# Residue replacements in a minibinder against UPF0102 protein OP10G_1711

The target is UPF0102 protein OP10G_1711, from Fimbriimonadaceae.

Target sequence: MPNLRSVGRLAEDRAADFLIQEGFTIVTRRYKARHGELDLIALEGDLLVFVEVKERRKAGYVPEESIGDAKRRSLFLAGQQYLADVEEPEREVRFDLITIDADGLRHYRDILSE

Starting binder sequence: MELIELRFRFDRPNGRPLDVYVYAPADNRDAVDDDKLREKARLGQPGADADAFVRRVREELREAR

The two are predicted to dock like this:
């Protein structure tokens, strides 16, 4: 069913709208894996990008400090399950973070590549 | 900017359904790229008929409000 939506309803919707405005195409939302959930799955050109969305009350937060080791592992495993589900286990992917707080929306690219 | 949002559920017999989303500007529905739509079909279900998905998306975009 087609739907019209406005920017700023929910944090995830704001993140999706931002990504679309930046030229991404959203593939799937709220993908549920055995080991966690991926908030948004998008394409930037040919690159598959898994995007975590985090709403915060406090501005100026550093992304690495907001995602602990357990969450990082959960995101990675959920990504691997998605790739298996779509039969592209060797596909290169990127994990991004979008934070939304009182000062607005910030997009942090490649947060699991270390 | 006003966006049309379409949701397509790919039901899999012995797996979890997977939802694929398509977004198009309400005032420029032709901006959606067919090759991206084909890729989305494959990312919804391996072996999906990508051309049929494109046709269905285009039809639904024409009918959306």
């Amino acid at each position: 069913m087609p739907n019209l939506r406005s920017v700023g309803r929910l944090a995830e919707d704001r993140a999706a709208d931002f990504l679309i405005q930046e030229g991404f195409t959203i593939v799937t939302r709220r993908y549920k894996a055995r080991h966690g959930e991926l908030d948004l799955i998008a394409l930037e050109g040919d690159l598959l990008v898994f995007v975590e969305v985090k709403e915060r009350r406090k501005a100026g937060y550093v992304p690495e400090e907001s995602i602990g080791d357990a969450k990082r592992r959960s995101l990675f495993l959920a990504g691997q399950q998605y790739l298996a589900d779509v039969e592209e286990p060797e596909r290169e992917v990127r994990f991004d973070l979008i934070t939304i707080d009182a000062d607005g929306l910030r997009h942090y690219r490649d947060i699991l590549s270390e | 900017m006003e966006l049309i949002e379409l949701r397509f559920r790919f039901d899999r017999p012995n797996g979890r359904p997977l939802d694929v989303y398509v977004y198009a500007p309400a005032d420029n529905r032709d901006a959606v790229d067919d090759d991206k739509l084909r890729e989305k079909a494959r990312l919804g279900q391996p072996g999906a008929d990508a051309d049929a998905f494109v046709r269905r998306v285009r039809e639904e975009l024409r009918e959306a409000r």

Nothing here comes from measurement: every structure and every outcome is computed.

## Phenylalanine in place of Tyr21, proline in place of Lys40

With phenylalanine in place of Tyr21 and proline in place of Lys40, the verdict is a predicted loss of binding.

On the binder's second strand, Phe21 keeps the tyrosine's backbone hydrogen bond with target Val27 and its packing against Thr28 and Arg29. In the first helix, Lys40 hydrogen-bonds to target Thr25 and the Ile26 backbone, whereas Pro40 rests against target Val27 and Leu43. Proline tends to disrupt helices and is the likelier cause, though neither replacement is tested alone. The starting sequence remains the working design.

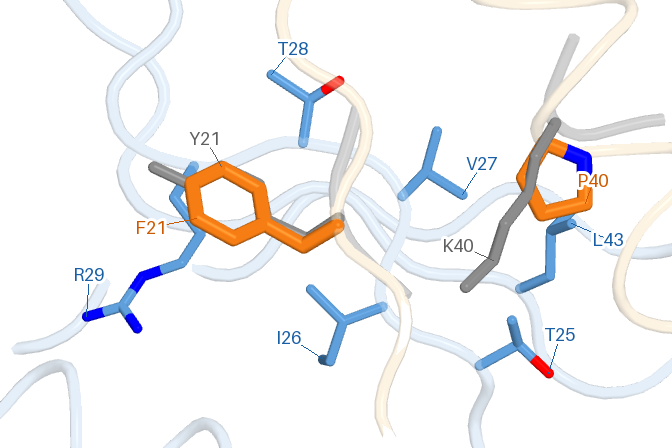
Phenylalanine in place of Tyr21 and proline in place of Lys40, with old side chains gray, new ones orange, and target residues including Thr25, Val27 and Arg29 blue. Each close-up shows one of several predicted models, with close polar atoms joined by dashes; only those that persist from model to model count as bonds in the text.

## Phenylalanine in place of Leu3, methionine in place of Leu43

Phenylalanine in place of Leu3 and methionine in place of Leu43 leave predicted target engagement greatly reduced relative to the working design.

Binder Leu3, on the first strand, lies against target Ile20. Binder Leu43, in the first helix, meets a hydrophobic patch formed by Val27, Val86 and the target's own Leu43. The variant cannot be placed reliably on the target. Either longer side chain might fit poorly, but their effects cannot be separated.

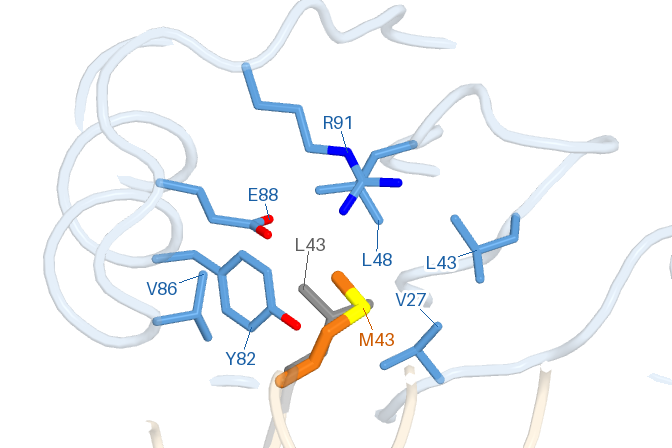
Methionine in place of binder Leu43, with target Val27, Leu43, Tyr82 and Val86.

## Arginine in place of Pro13

The binder takes arginine in place of Pro13, and its predicted affinity holds about steady.

This loop proline has no lasting contact with the target. Arg13 forms a salt bridge with target Glu87, and binder Arg16 gains one with target Asp85, while binder Leu43 loses its backbone hydrogen bond to target Tyr82. Salt bridges on loops may add little because water competes for the charges. Pro13 stays.

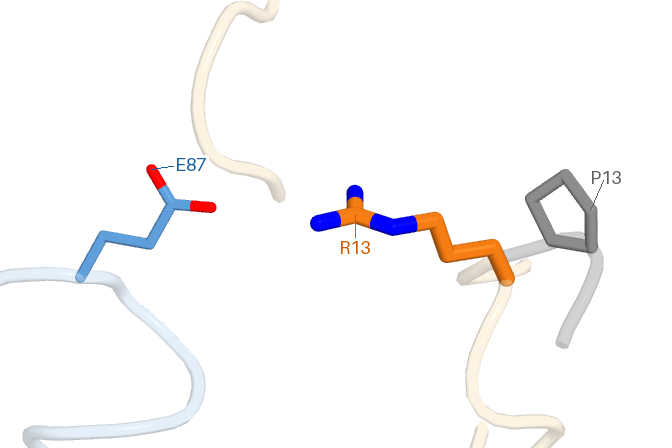
Arginine in place of Pro13, with target Glu87.

## Arginine in place of Glu39

Arginine in place of Glu39 is predicted to be strongly affinity-reducing.

From the binder's first helix, Glu39 touches target Leu43 and forms a salt bridge with Arg91, but also sits near the like-charged target Asp46. Arginine might seem a good partner for that aspartate, yet no dependable bound arrangement emerges. Trading attraction to Arg91 for repulsion plausibly outweighs any benefit.

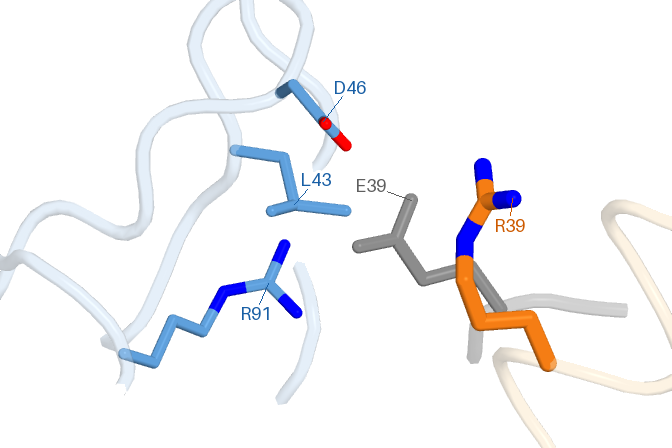
Arginine in place of Glu39, with target Leu43, Asp46 and Arg91.

## Methionine in place of Leu3

For methionine in place of Leu3, predicted binding is down.

Leucine nestles against target Ile20, while methionine only grazes it. Both are hydrophobic, so shape probably matters: the branched leucine seems to cover this spot better than a flexible, unbranched chain. Leu3 stays.

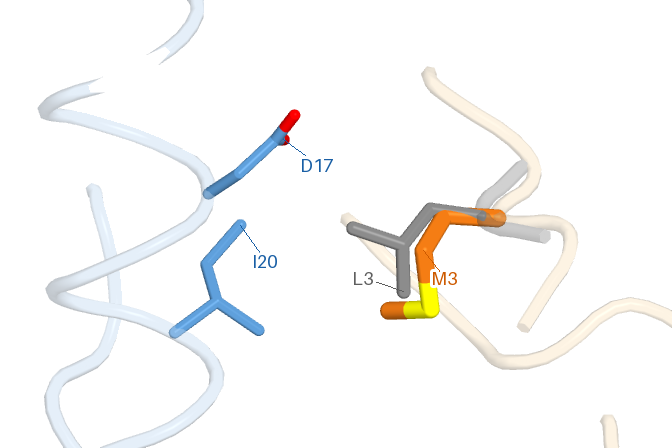
Methionine in place of Leu3, with target Asp17 and Ile20.

## Isoleucine in place of Leu43

The verdict on isoleucine in place of binder Leu43 is a large predicted loss.

Leucine contacts target Val27, Leu43 and Val86, and its backbone hydrogen-bonds to target Tyr82. With isoleucine, the binder's position becomes uncertain. The two residues are isomers, but isoleucine branches nearer the backbone, which may suit both the helix and this patch less well.

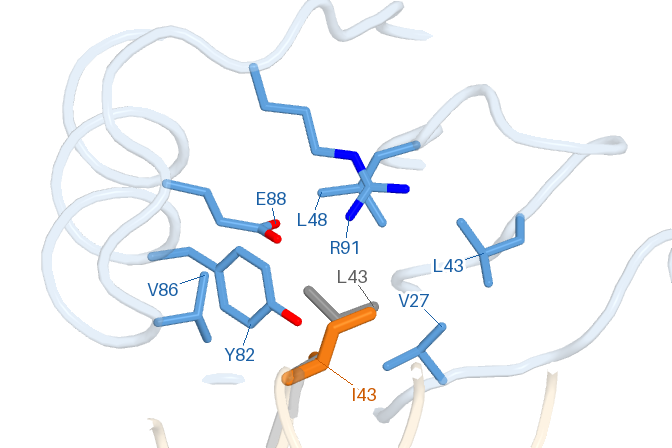
Isoleucine in place of binder Leu43, with target Val27, Leu43, Tyr82 and Val86.

## Aspartate in place of Glu39, lysine in place of Arg65

With aspartate in place of Glu39 and lysine in place of Arg65, modelled engagement is reduced relative to the working design.

Both replacements preserve charge. Arg65, at the binder's C-terminus, only brushes target Leu4, so suspicion falls on the shorter Asp39, which may struggle to reach target Arg91. This is tentative, since the changes come together and the modelled complex is unreliable. Neither is kept.

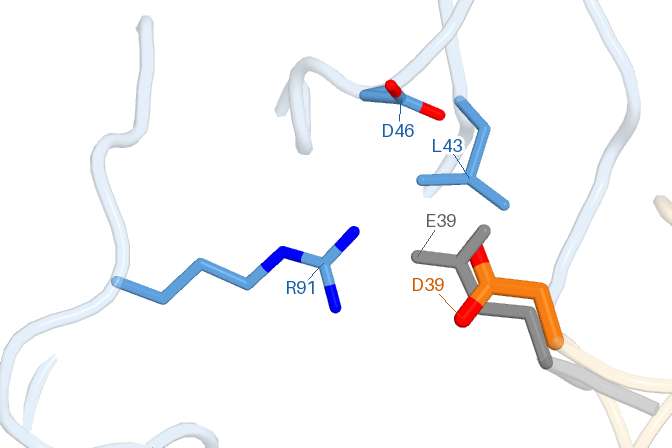
Aspartate in place of Glu39, with target Leu43, Asp46 and Arg91.

## Methionine in place of Leu18

The binder is modified with methionine in place of Leu18, and its predicted affinity rises.

On the second strand, both residues lie against target Tyr31 and Tyr82. Methionine's flexible, sulfur-containing chain may adapt well to these rings. The contacts themselves do not explain the gain, however, and binder Leu43 even loses its links to target Leu43 and Tyr82. This variant becomes the working design.

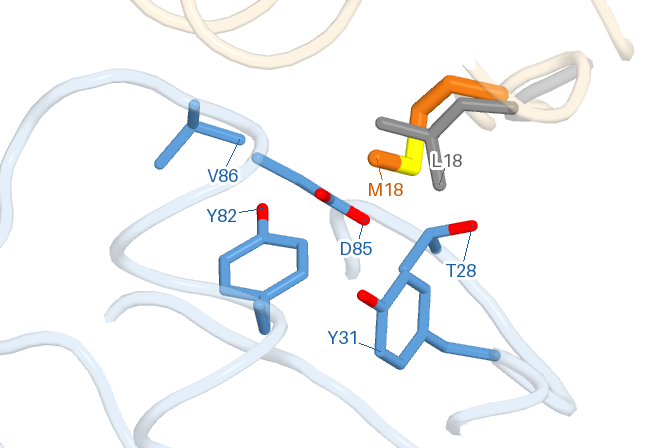
Methionine in place of Leu18, with target residues including Tyr31 and Tyr82.

## Arginine in place of Glu39, alongside Met18

In the design carrying Met18, arginine in place of Glu39 is computed to be strongly affinity-reducing.

Glu39 still pairs with target Arg91 in the working design, and reversing its charge again leaves no trustworthy complex. The repeat supports the inference that this salt bridge matters more than the unfavorable closeness of target Asp46.

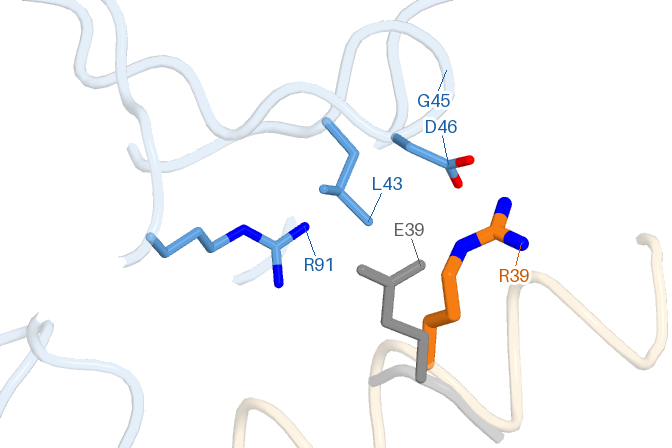
Arginine in place of Glu39, with target Leu43, Gly45, Asp46 and Arg91.

## Leucine in place of Pro46

The call for leucine in place of Pro46 is that predicted binding is sharply down.

Pro46 sits in the loop after the binder's first helix, against target Val86 and Glu87. Leucine is also nonpolar, but the variant finds no well-defined position on the target. Proline's ring restricts the backbone and may hold this loop in a shape that fits.

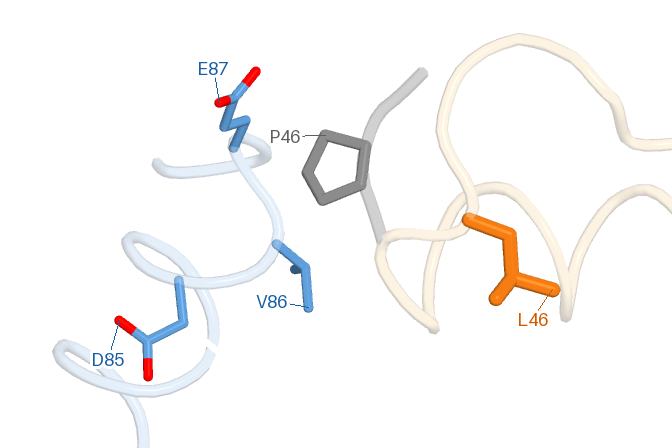
Leucine in place of Pro46, overlaid on the working design's pose, with target Asp85, Val86 and Glu87.

## Valine in place of Lys36, glutamine in place of Lys40

For valine in place of Lys36 together with glutamine in place of Lys40, the predicted verdict is a heavy loss.

Gln40 preserves the lysine's packing against target Thr25 and its hydrogen bond to the Ile26 backbone. One helical turn away, Val36 touches Thr25 but gives up the hydrogen bond to the backbone of target Gly45. Binder Glu39 also exchanges one like-charged target neighbor, Asp46, for another, Glu88. The missing Gly45 bond and valine's modest helix propensity are plausible causes, though neither replacement is isolated.

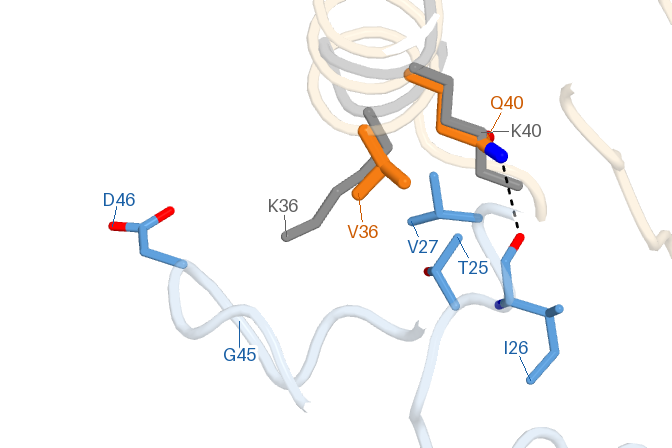
Valine in place of Lys36 and glutamine in place of Lys40, with target Thr25, Ile26 and Gly45.

## Isoleucine in place of Leu43, alongside Met18

Isoleucine in place of binder Leu43 greatly reduces predicted engagement relative to the Met18 working design.

Here the leucine contacts just target Val27 and Val86, yet its isomer again cannot be positioned with confidence. Hydrophobicity alone appears insufficient at this site.

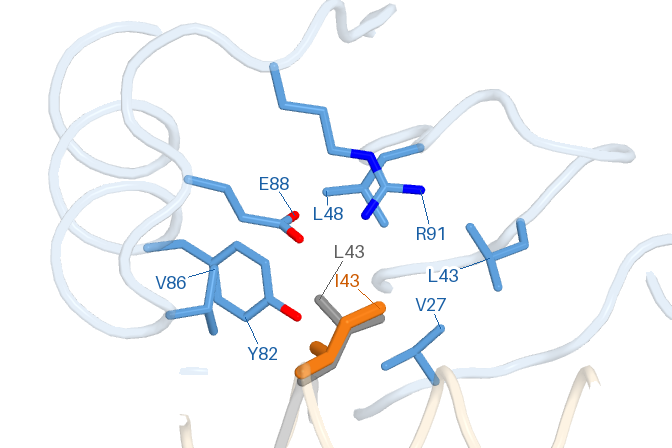
Isoleucine in place of binder Leu43, with target residues including Val27, Tyr82 and Val86.

## Asparagine in place of Glu5

When the binder receives asparagine in place of Glu5, its expected affinity falls.

Glu5, on the first strand, forms a salt bridge with target Arg29. The shorter, neutral asparagine makes no persistent contact. Binder Arg16 gains a hydrogen bond to the target Lys32 backbone, and binder Lys40 gains one to target Thr25, but these apparently fail to offset the lost charge pair.

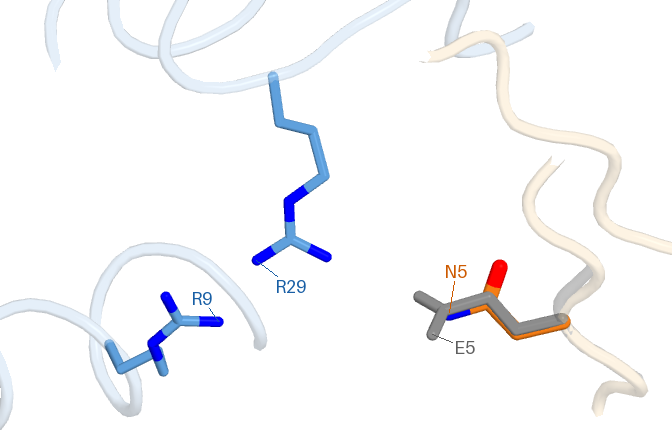
Asparagine in place of Glu5, with target Arg9 and Arg29.

## Lysine in place of Pro46

Lysine in place of Pro46 is modelled as strongly affinity-reducing.

Lys46 forms a salt bridge with target Glu87 but lacks proline's contact with Val86. Binder Leu43 also leaves Val86, while regaining target Leu43 and Tyr82. Since leucine and lysine both fare badly at position 46, the likely common cause is the loss of proline's compact, rigid ring. Pro46 stays.

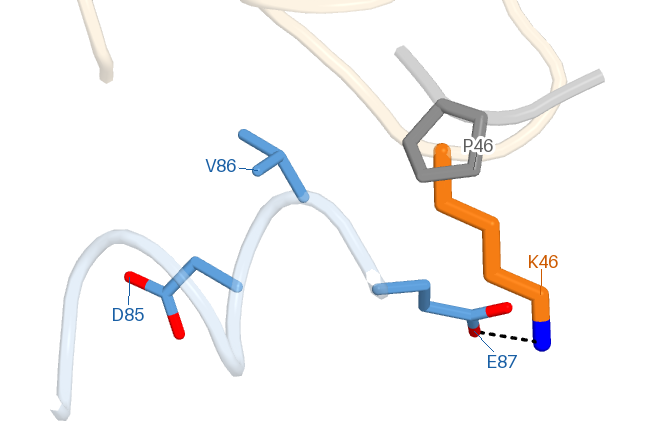
Lysine in place of Pro46, with target Asp85, Val86 and Glu87.

## Leucine in place of Lys40

For leucine in place of Lys40, predicted binding is up.

Leu40 gives up the hydrogen bond to the target Ile26 backbone, but keeps contact with Thr25 and adds Val27. Binder Lys36 now also leans against Thr25. A helix-friendly hydrophobic residue seems worth more here than the polar bond. Pro40 also reached Val27 in a variant that fared worse, which would fit a need for an undistorted helix. Leu40 joins Met18 in the working design.

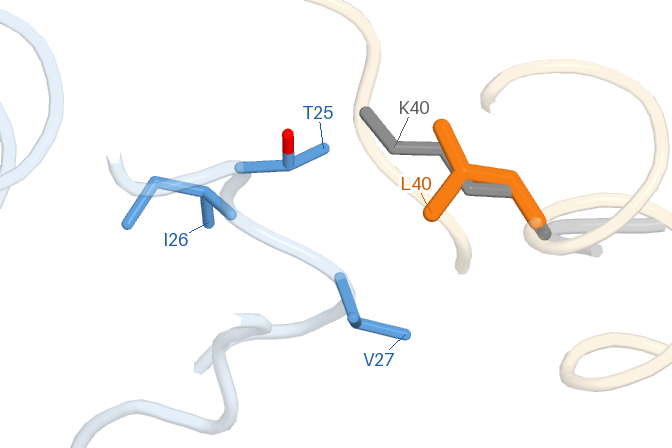
Leucine in place of Lys40, with target Thr25, Ile26 and Val27.

## Isoleucine in place of Met18, arginine in place of Lys36

With isoleucine in place of Met18 and arginine in place of Lys36, the verdict is a predicted gain.

Arg36 keeps the lysine's contacts with target Thr25 and the Gly45 backbone, adding a hydrogen bond to Thr25 and packing against target Leu43. Ile18 retains target Tyr31 but loses Tyr82. Binder Leu43 recovers target Leu43 and Tyr82 while releasing Val86, and binder Arg12 loses a hydrogen bond to the target Asp85 backbone.

Arginine's ability to donate several hydrogen bonds may help, as may isoleucine's preference for strands, but neither can be credited alone. Both are carried forward.

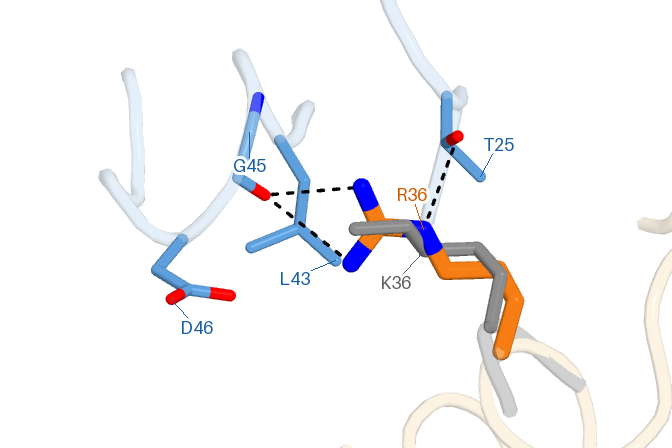
Arginine in place of Lys36, with target Thr25, Leu43, Gly45 and Asp46.

## The resulting design

The best design overall carries isoleucine in place of Leu18, arginine in place of Lys36 and leucine in place of Lys40. It is predicted to bind far better than the starting design, and its interface is modelled with confidence.

Final binder sequence: MELIELRFRFDRPNGRPIDVYVYAPADNRDAVDDDRLRELARLGQPGADADAFVRRVREELREAR

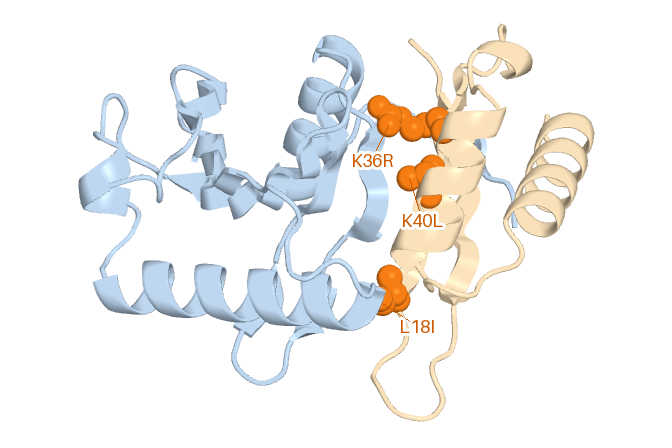
The whole final complex, with the target pale blue, the binder pale orange, and side chains that differ from the start as orange spheres.

## What this target wants from a binder

Along the binder's strands, the predictions favor leucine at position 3 against target Ile20, glutamate at 5 pairing with target Arg5 and Arg29, and a hydrophobic residue at 18 against target Tyr31. Binder Tyr21 pairs backbone to backbone with target Val27, and binder Tyr23 covers target Arg5, Ile20 and Ile26, although no variant isolates either tyrosine.

In and just after the first helix, they favor a long hydrogen-bond donor at 36 that reaches target Gly45, glutamate at 39 for target Arg91, leucines at 40 and 43 around target Val27, and proline at 46 against target Val86 and Glu87.

They argue against reversing the charge at 39, removing it at 5, altering the leucine shape at 3 or 43, and replacing Pro46. Paired replacements also cast doubt on valine at 36, aspartate at 39 and proline at 40. New salt bridges to target Glu87 bring no predicted gain from either position tried, so preserving close packing and the existing charge pairs looks like the better course.